Interviewer: The target is the Fe-S metabolism associated protein SufE from Tolumonas.

Its sequence: MTELFDFTVHFPVGAGTALDENHVRQLLADANSWEERYRQLLLLAKQVPSVPQLWRHPDHEVGGCESRVWLLLCRDDAGKYHFAVDSESRIVKALLITILAAANHQTADKIHRIQVASYLAELGFAQHITLSRTNGLQAVWKKMSDFCASFA

The starting antibody Fv, numbered sequentially along each chain: VH: QVQLVESGPALVKPTQTLTLTCSFSGFSLYSVPIGISWIRQPPGKALEWLALILPNDKKFYSSSLKTRLTISKDTSKSQVVLTMTNMDPVDTATYYCARLAFWLSPRQAGFDLWGRGTLVTVSS VL: QPVLTQPPSASGTPGQRVTISCSGSSSIIGRRTVSWYQQVPGTAPKLLIYGNNKRRSGVPDRFSGSKSATSASLAISGLQSEDEADYYCAAFDPSLDFDTVFGGGTKLTVL

In silico complex, binder last:
């Protein structure tokens, strides 16, 4: 079965959705231990539908990531940015969802001001996420930032 | 700059195969979820949709013309190609290349960018 | 094959409101997403309205669109001489059929 990609159905994450920055901050702040925080990250990955396999195409794949990551990006007619991600790694997908809860459905100015490392540290991940996962997340973030800049 | 430019023969004989090329610039098929479509307009008549190709190489054709149409893309050249077999004088029209944008959802789709078109005349 | 019916012509005077209809069966219009195009003679069409009622960036707010189960409408308020053009509706099926159907077009004359 082939279908066109629909950001509102296949990746309902970000401002104006049930899975926004405030929801993610509350969810992770309520975790009492690293083990519980890790469990909540895996549950986040399960809450978001998989990007349909037809759209997990090599042309959407982000290089420089330890696990395979696909990124779809769009600027809407009002100048807001919409991103959708999937990964073969549940934890990588969950970390990207965490970032996109803050960044998705925002203007270029808002996205540009997000300090991803500080944001993840505020959520308790600075000491527990491997360097390769951090580098992979930065590769995705760079691609998102470059996309926003291409409309300057 | 963002644009689409059609090229191909201006005159074709009946029964010949038409090949049209759409060259696009200022955007990439692979960085955004969009599609490239061919639409024609006979002189003084309505627009008629012909074909669509998506970045994932999925292809769609007008049901009435599908046996005569082939659409393909060459991403290294930033081109989309339409081939139409067995041309007839009734196929005389301006042929447009157009971009179908899918902002958030297929329910929000529209042809947001058009080439200026190329007139194809089929004569005996 | 699906058919979208538009009146062949419409007219109005400057400042008036003009409505251009686009009619089809519920199987054609009801499931499909409607867009509207302006075509000045000798030029390529220009997108005005998409997603039934969303105005393209840069299009004046005097253009608006609406849709019901069997019809769609383009409304132009505060009619101006530059609005004289051909107008086309198109219906796109977001299900896997992907047919785009164009209406027959409406020639709008500004008197």
């Amino acid at each position: 079965m082939t279908e066109l990609f629909d950001f509102t159905v296949h990746f309902p994450v970000g401002a104006g959705t049930a899975l926004d920055e405030n929801h993610v901050r509350q969810l992770l702040a309520d975790a009492n231990s690293w083990e519980e925080r890790y469990r909540q990250l895996l549950l986040l990955a399960k809450q978001v539908p998989s990007v349909p396999q037809l759209w997990r195409h090599p042309d959407h794949e982000v290089g420089g990531c330890e696990s395979r990551v696909w990124l779809l990006l769009c600027r809407d007619d009002a100048g807001k940015y919409h991103f959708a991600v999937d990964s073969e790694s549940r934890i990588v997908k969950a970390l990207l969802i965490t970032i996109l809860a803050a960044a998705n459905h925002q203007t270029a100015d808002k996205i540009h001001r997000i300090q991803v490392a500080s944001y993840l540290a505020e959520l308790g991940f600075a000491q527990h996420i491997t360097l390769s996962r951090t580098n992979g997340l930065q590769a995705v973030w760079k691609k998102m930032s470059d996309f926003c800049a291409s409309f300057a | 700059q963002v644009q689409l430019v059609e090229s191909g023969p201006a005159l074709v004989k009946p029964t010949q195969t038409l090949t049209l090329t759409c060259s696009f610039s200022g955007f990439s098929l692979y960085s955004v979820p969009i599609g490239i479509s061919w639409i024609r307009q006979p002189p003084g008549k309505a627009l008629e949709w012909l074909a669509l190709i998506l970045p994932n190489d999925k292809k769609f054709y007008s049901s009435s013309l599908k046996t005569r149409l082939t659409i393909s893309k060459d991403t290294s050249k930033s081109q989309v190609v339409l081939t139409m077999t067995n041309m007839d004088p009734v196929d005389t029209a301006t042929y447009y290349c157009a971009r179908l944008a899918f902002w958030l959802s297929p329910r929000q789709a529209g042809f947001d960018l058009w080439g200026r078109g190329t007139l194809v005349t089929v004569s005996s | 094959q699906p058919v979208l019916t538009q009146p062949p012509s419409a007219s109005g005077t400057p400042g008036q409101r003009v409505t251009i209809s686009c009619s089809g069966s519920s199987s054609i219009i009801g499931r499909r997403t409607v867009s509207w195009y302006q075509q000045v003679p000798g030029t390529a069409p220009k997108l005005l309205i998409y997603g039934n009622n969303k105005r393209r960036s840069g299009v004046p707010d005097r253009f608006s669109g609406s849709k019901s189960a069997t019809s769609a409408s383009l409304a132009i308020s505060g009619l101006q001489s530059e609005d004289e053009a051909d107008y086309y509706c198109a219906a796109f099926d977001p299900s896997l059929d992907f047919d785009t159907v164009f209406g027959g077009g409406t020639k709008l004359t500004v008197l």

Designer: Every structure and effect on binding here is computed, not measured.

Interviewer: The first design pairs heavy N56T with light L96I. Heavy Asn56 rests against target Leu54 and Trp55, while light Leu96 grazes target Met1. What happens?

Designer: It is predicted to bind about as well, so the starting antibody remains the template. Threonine keeps both contacts and isoleucine makes no lasting one, so little seems to change.

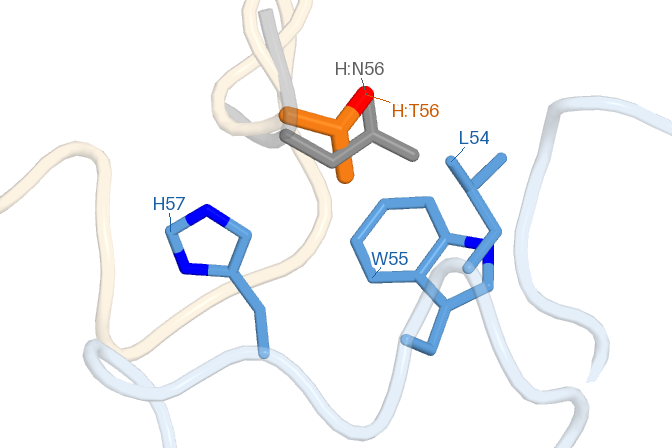
Heavy N56T near target Leu54, Trp55 and His57, with the old side chain gray, the new one orange and the target blue. Throughout, dashed lines are the polar contacts of just the one model drawn; some don't hold up in repeat predictions, and the text doesn't count them.

Interviewer: Heavy Leu104, in CDR-H3, touches target Asp76 and His82 and shares a backbone hydrogen bond with target Phe7. What about L104E?

Designer: It is predicted to bind far worse. No reliable pose emerges, but a negative charge beside target Asp76 is plausibly unfavorable, as is losing a hydrophobic side chain.

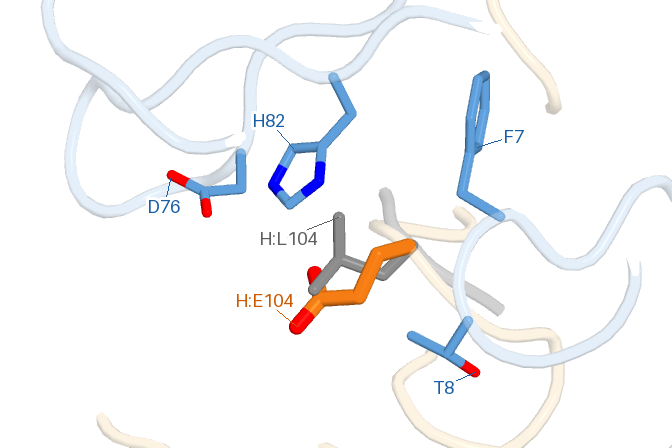
Heavy L104E with target Phe7, Asp76 and His82.

Interviewer: And heavy L104G, at the same site?

Designer: Predicted binding is again far worse, and the antibody's placement is uncertain. Glycine adds no charge, which points to lost packing or a looser backbone.

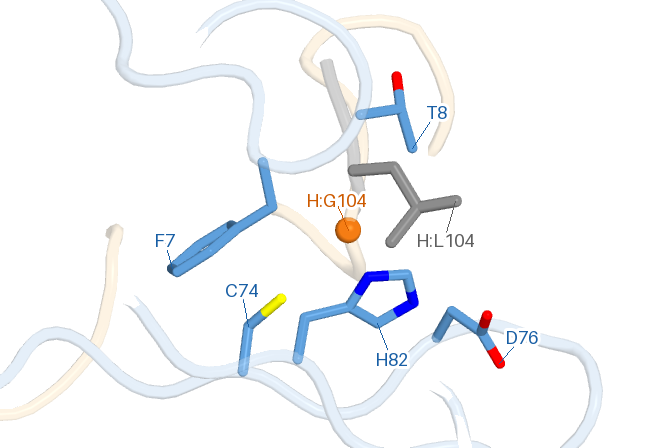
Heavy L104G with target Phe7, Cys74, Asp76 and His82.

Interviewer: Heavy Ser105 hydrogen-bonds to target Asp6, and light Arg55 brushes target Asp77. How do heavy S105T and light R55G fare together?

Designer: That design is predicted to bind far worse and has no dependable pose. Threonine's extra methyl might crowd its site, or glycine might loosen CDR-L2, but neither substitution is isolated.

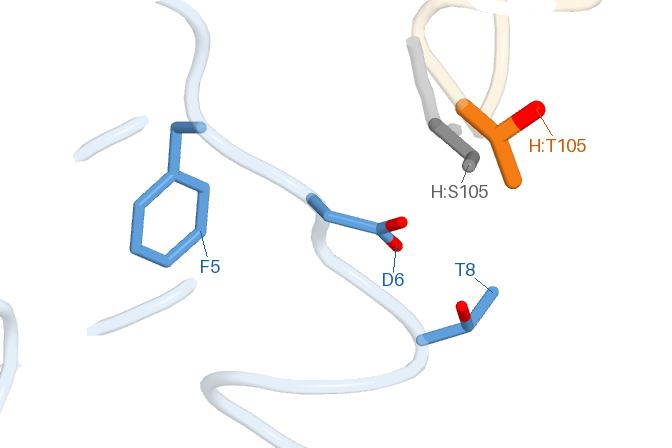
Heavy S105T beside target Phe5, Asp6 and Thr8.

Interviewer: Heavy Pro33, in CDR-H1, lightly touches target Phe7, Leu73 and Cys74. What does P33G do?

Designer: The design is predicted to bind better and becomes the template. Glycine only skims target Cys74, while heavy Lys58 gains a salt bridge to target Glu3. Removing the rigid ring may let the loop settle more comfortably against the target's strand.

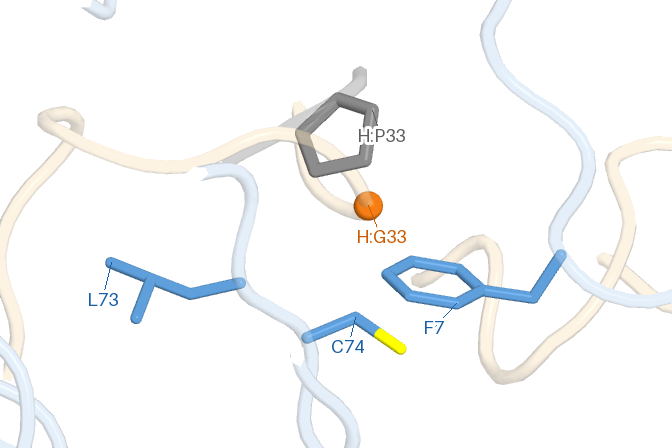
Heavy P33G near target Phe7, Leu73 and Cys74.

Interviewer: Heavy Phe102, in CDR-H3, lies against target Leu4. What follows from F102L?

Designer: It is predicted to bind far worse than the new template. Leucine still meets target Leu4, heavy Asn56 gains contact with target Trp55, and heavy Lys73 forms a salt bridge with target Asp59. Those contacts don't explain the drop; perhaps the aromatic ring fills the space better.

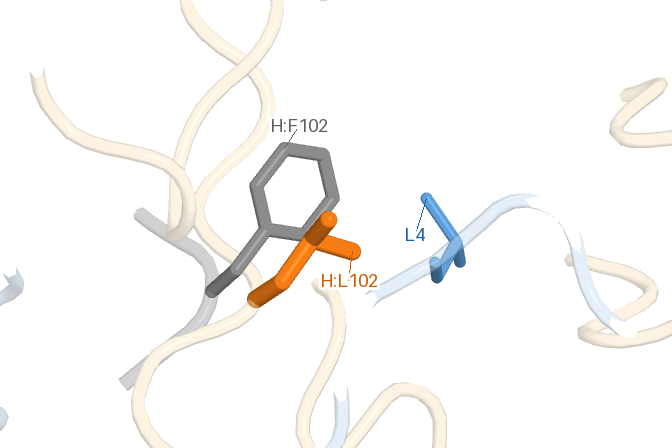
Heavy F102L beside target Leu4.

Interviewer: Heavy Gln108 and Ala109, further along that loop, have no consistent target contact. What about Q108L with A109P?

Designer: Predicted binding is worse. Neither new residue engages the target, and despite gains in other loops, heavy Leu104 and Ser105 lose their hydrogen bonds and heavy Lys58 its salt bridge. The pair may distort CDR-H3.

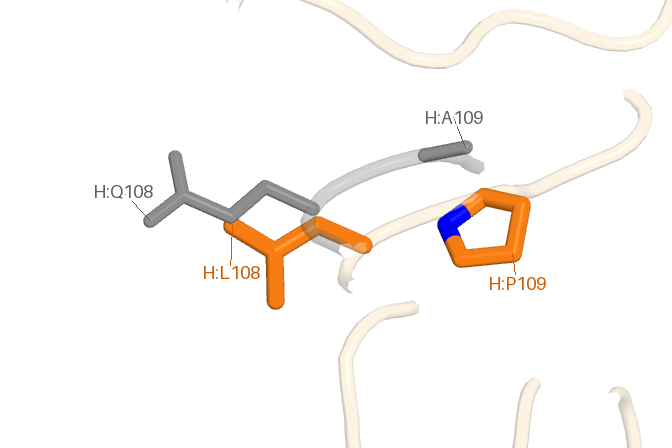
Heavy Q108L and A109P, with no target residue near enough to show.

Interviewer: In this template, heavy Leu104 bonds to the backbone of target Phe7 and touches target His82. How does L104V compare?

Designer: It is predicted to bind about equally, so leucine stays. Valine preserves both interactions and also packs against target Phe7, though the heavy Lys58 salt bridge disappears. Alongside glutamate and glycine, this suggests the site needs a hydrophobic side chain.

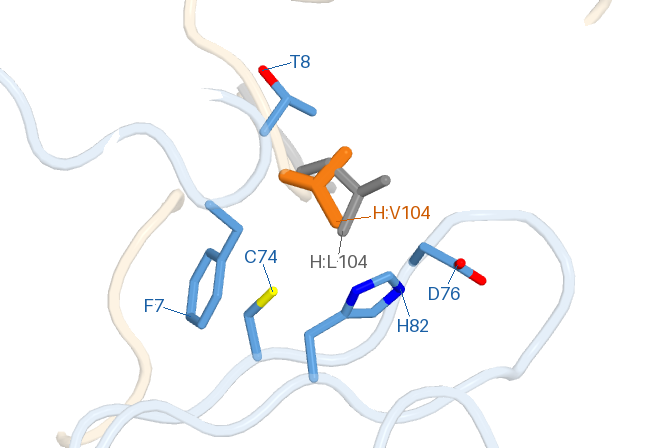
Heavy L104V with target Phe7, Asp76 and His82.

Interviewer: Heavy Pro106, also in CDR-H3, nestles against target Leu4 and Asp6. What comes of P106N?

Designer: The design is predicted to bind far worse. Its pose is too uncertain to show new contacts, but polar, more flexible asparagine may give up both the packing against target Leu4 and the loop shape that proline holds.

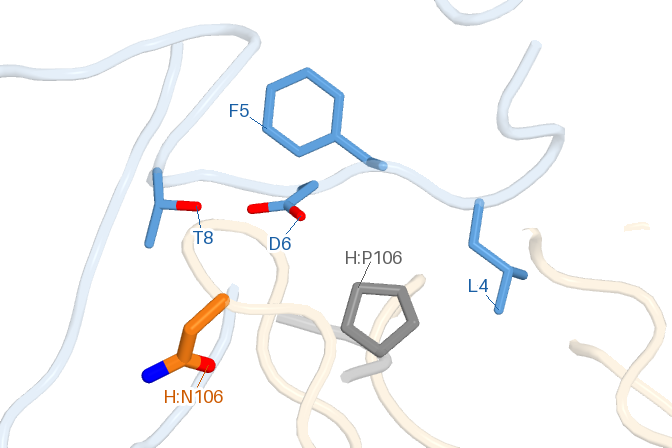
Heavy P106N, overlaid on the template's pose, with target Leu4, Phe5, Asp6 and Thr8.

Interviewer: Heavy Gly26, in CDR-H1, has no stable contact with the target. And G26Q?

Designer: Predicted binding is essentially unchanged, and the template stands. Glutamine just reaches target Ser150 and Phe151, probably too lightly to matter. Heavy Ser31 gains a hydrogen bond to the backbone of target Leu73, while heavy Lys58 loses its salt bridge.

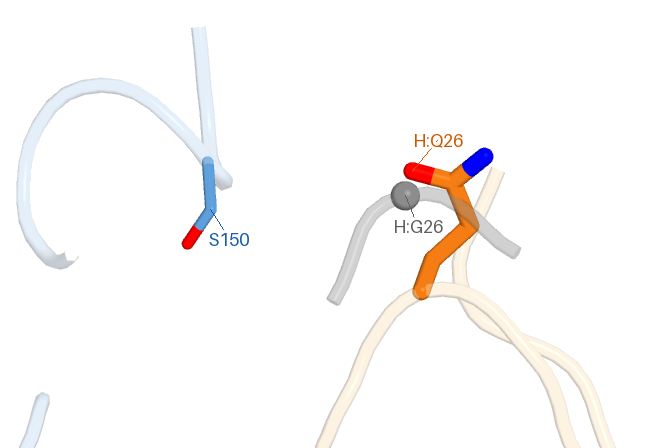
Heavy G26Q near target Ser150.

Interviewer: What about heavy S105R with light L96R? The serine bonds to target Asp6, while the leucine now has no regular partner.

Designer: The pair is predicted to bind worse. Heavy Arg105 lies against target Thr8 without the old hydrogen bond, and light Arg96 finds no partner. Among other shifts, heavy Arg107 loses its salt bridge to target Asp6. Disturbing that aspartate's partners is a plausible cause, though either substitution could contribute.

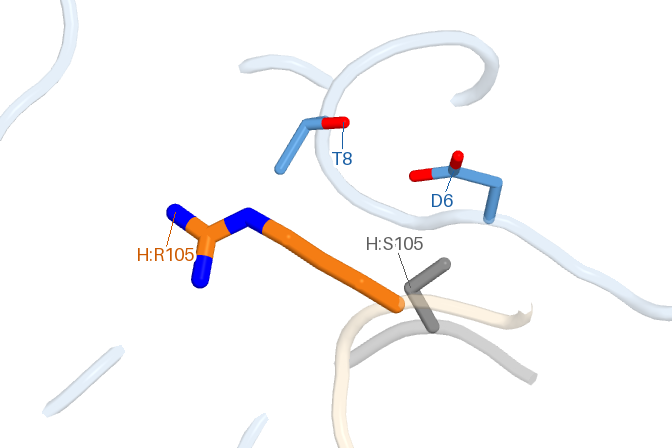
Heavy S105R beside target Asp6 and Thr8.

Interviewer: What if heavy Arg107 itself, salt-bridged to target Asp6, is replaced through R107V?

Designer: The design is predicted to bind worse. Valine makes no lasting target contact, and the heavy Lys58 salt bridge also goes, although heavy Ser31 and Asn56 gain contacts. The positive charge facing target Asp6 probably matters.

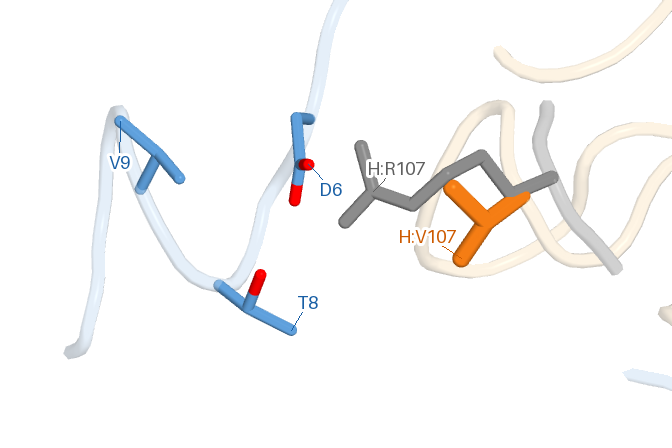
Heavy R107V near target Asp6, Thr8 and Val9.

Interviewer: Heavy Ser31 touches target Phe147, and light Arg56 forms a salt bridge with target Asp77. How about heavy S31L with light R56H?

Designer: Together they are predicted to bind worse. Leucine adds contact with target Leu73, and other contacts appear elsewhere, but histidine offers target Asp77 only a hydrogen bond. Losing the charge pair may outweigh the gains, or leucine may be too bulky.

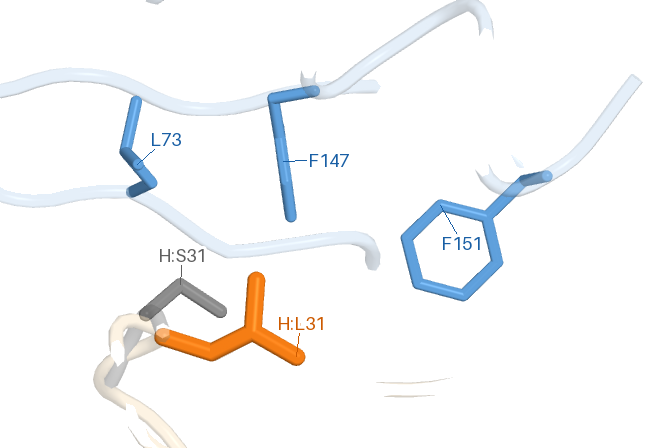
Heavy S31L with target Leu73, Phe147 and Phe151.

Interviewer: And heavy S31T, at that same contact with target Phe147, plus light P94Y, where the CDR-L3 proline has no persistent target contact?

Designer: This design is predicted to bind better, so both substitutions enter the template. Threonine touches target Leu73 and Phe147, while tyrosine takes over from light Phe98 against target Leu4. Heavy Asn56, Phe60 and Trp103 gain contacts, and heavy Lys58 loses its salt bridge. Fuller hydrophobic packing is a likely reason, but neither substitution can be credited alone.

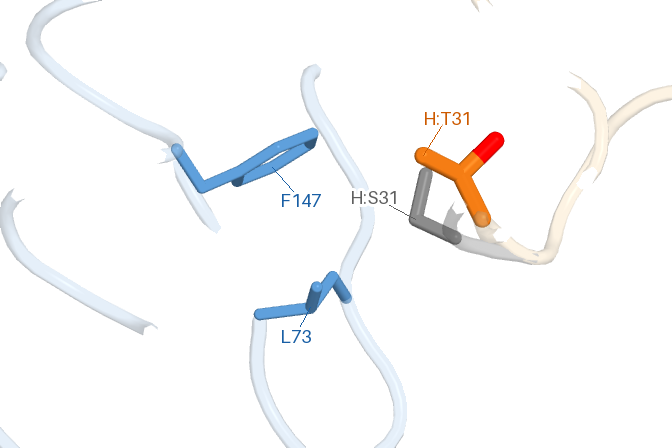
Heavy S31T with target Leu73 and Phe147.

Interviewer: Heavy Leu54, in CDR-H2, also sits against target Leu4. What does L54Y do?

Designer: Predicted binding is worse than the template's. Tyrosine still touches target Leu4, so the contacts offer no explanation, though a larger ring may fit poorly there.

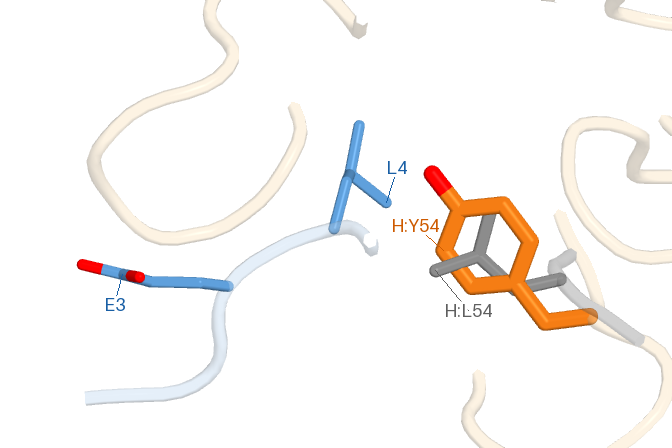
Heavy L54Y beside target Glu3 and Leu4.

Interviewer: And heavy L54F, at the same contact?

Designer: It is predicted to bind far worse. Phenylalanine keeps target Leu4, and heavy Val32 and light Phe98 gain contacts, but heavy Phe60, Trp103 and Arg107 lose theirs with target Glu3, Cys74 and Thr8, respectively. Both aromatics may crowd the site; why phenylalanine costs more is uncertain.

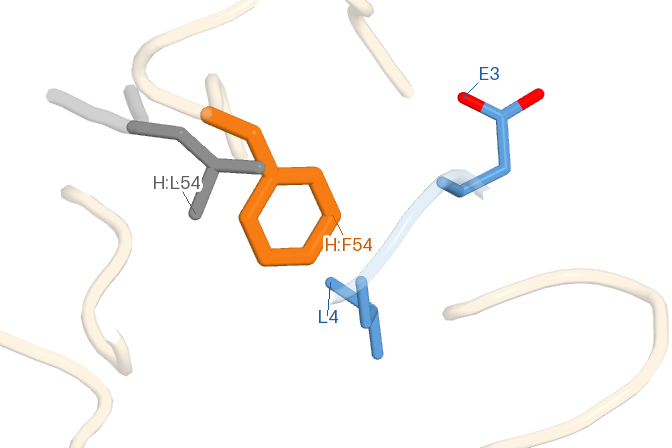
Heavy L54F beside target Glu3 and Leu4.

Interviewer: Which design comes out best overall?

Designer: The one carrying heavy S31T, heavy P33G and light P94Y. It is predicted to bind far better than the start, with moderate confidence in its modelled interface.

Its sequence: VH: QVQLVESGPALVKPTQTLTLTCSFSGFSLYTVGIGISWIRQPPGKALEWLALILPNDKKFYSSSLKTRLTISKDTSKSQVVLTMTNMDPVDTATYYCARLAFWLSPRQAGFDLWGRGTLVTVSS VL: QPVLTQPPSASGTPGQRVTISCSGSSSIIGRRTVSWYQQVPGTAPKLLIYGNNKRRSGVPDRFSGSKSATSASLAISGLQSEDEADYYCAAFDYSLDFDTVFGGGTKLTVL

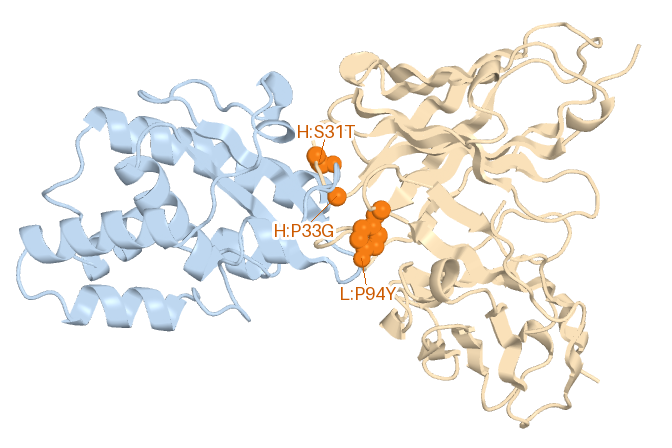
The final complex, with the target pale blue, the antibody pale orange and the substituted side chains as orange spheres.

Interviewer: What does this target want from a binder?

Designer: The predictions favor a hydrophobic cluster around target Leu4, formed by heavy Leu54, Phe102 and Pro106 and light Tyr94. They favor heavy Ser105 and positively charged Arg107 facing target Asp6, and leucine or valine at heavy 104, backbone-bonded to target Phe7. In the best design, light Arg56 pairs with target Asp77, while heavy Thr31 and Val32, followed by flexible Gly33, meet the strand around target Leu73.

They disfavor aromatics at heavy 54, leucine at heavy 102, glutamate or glycine at heavy 104, and giving up heavy Pro106 or Arg107. Even CDR-H3 positions away from the target call for caution, and extra contacts alone do not ensure better predicted binding.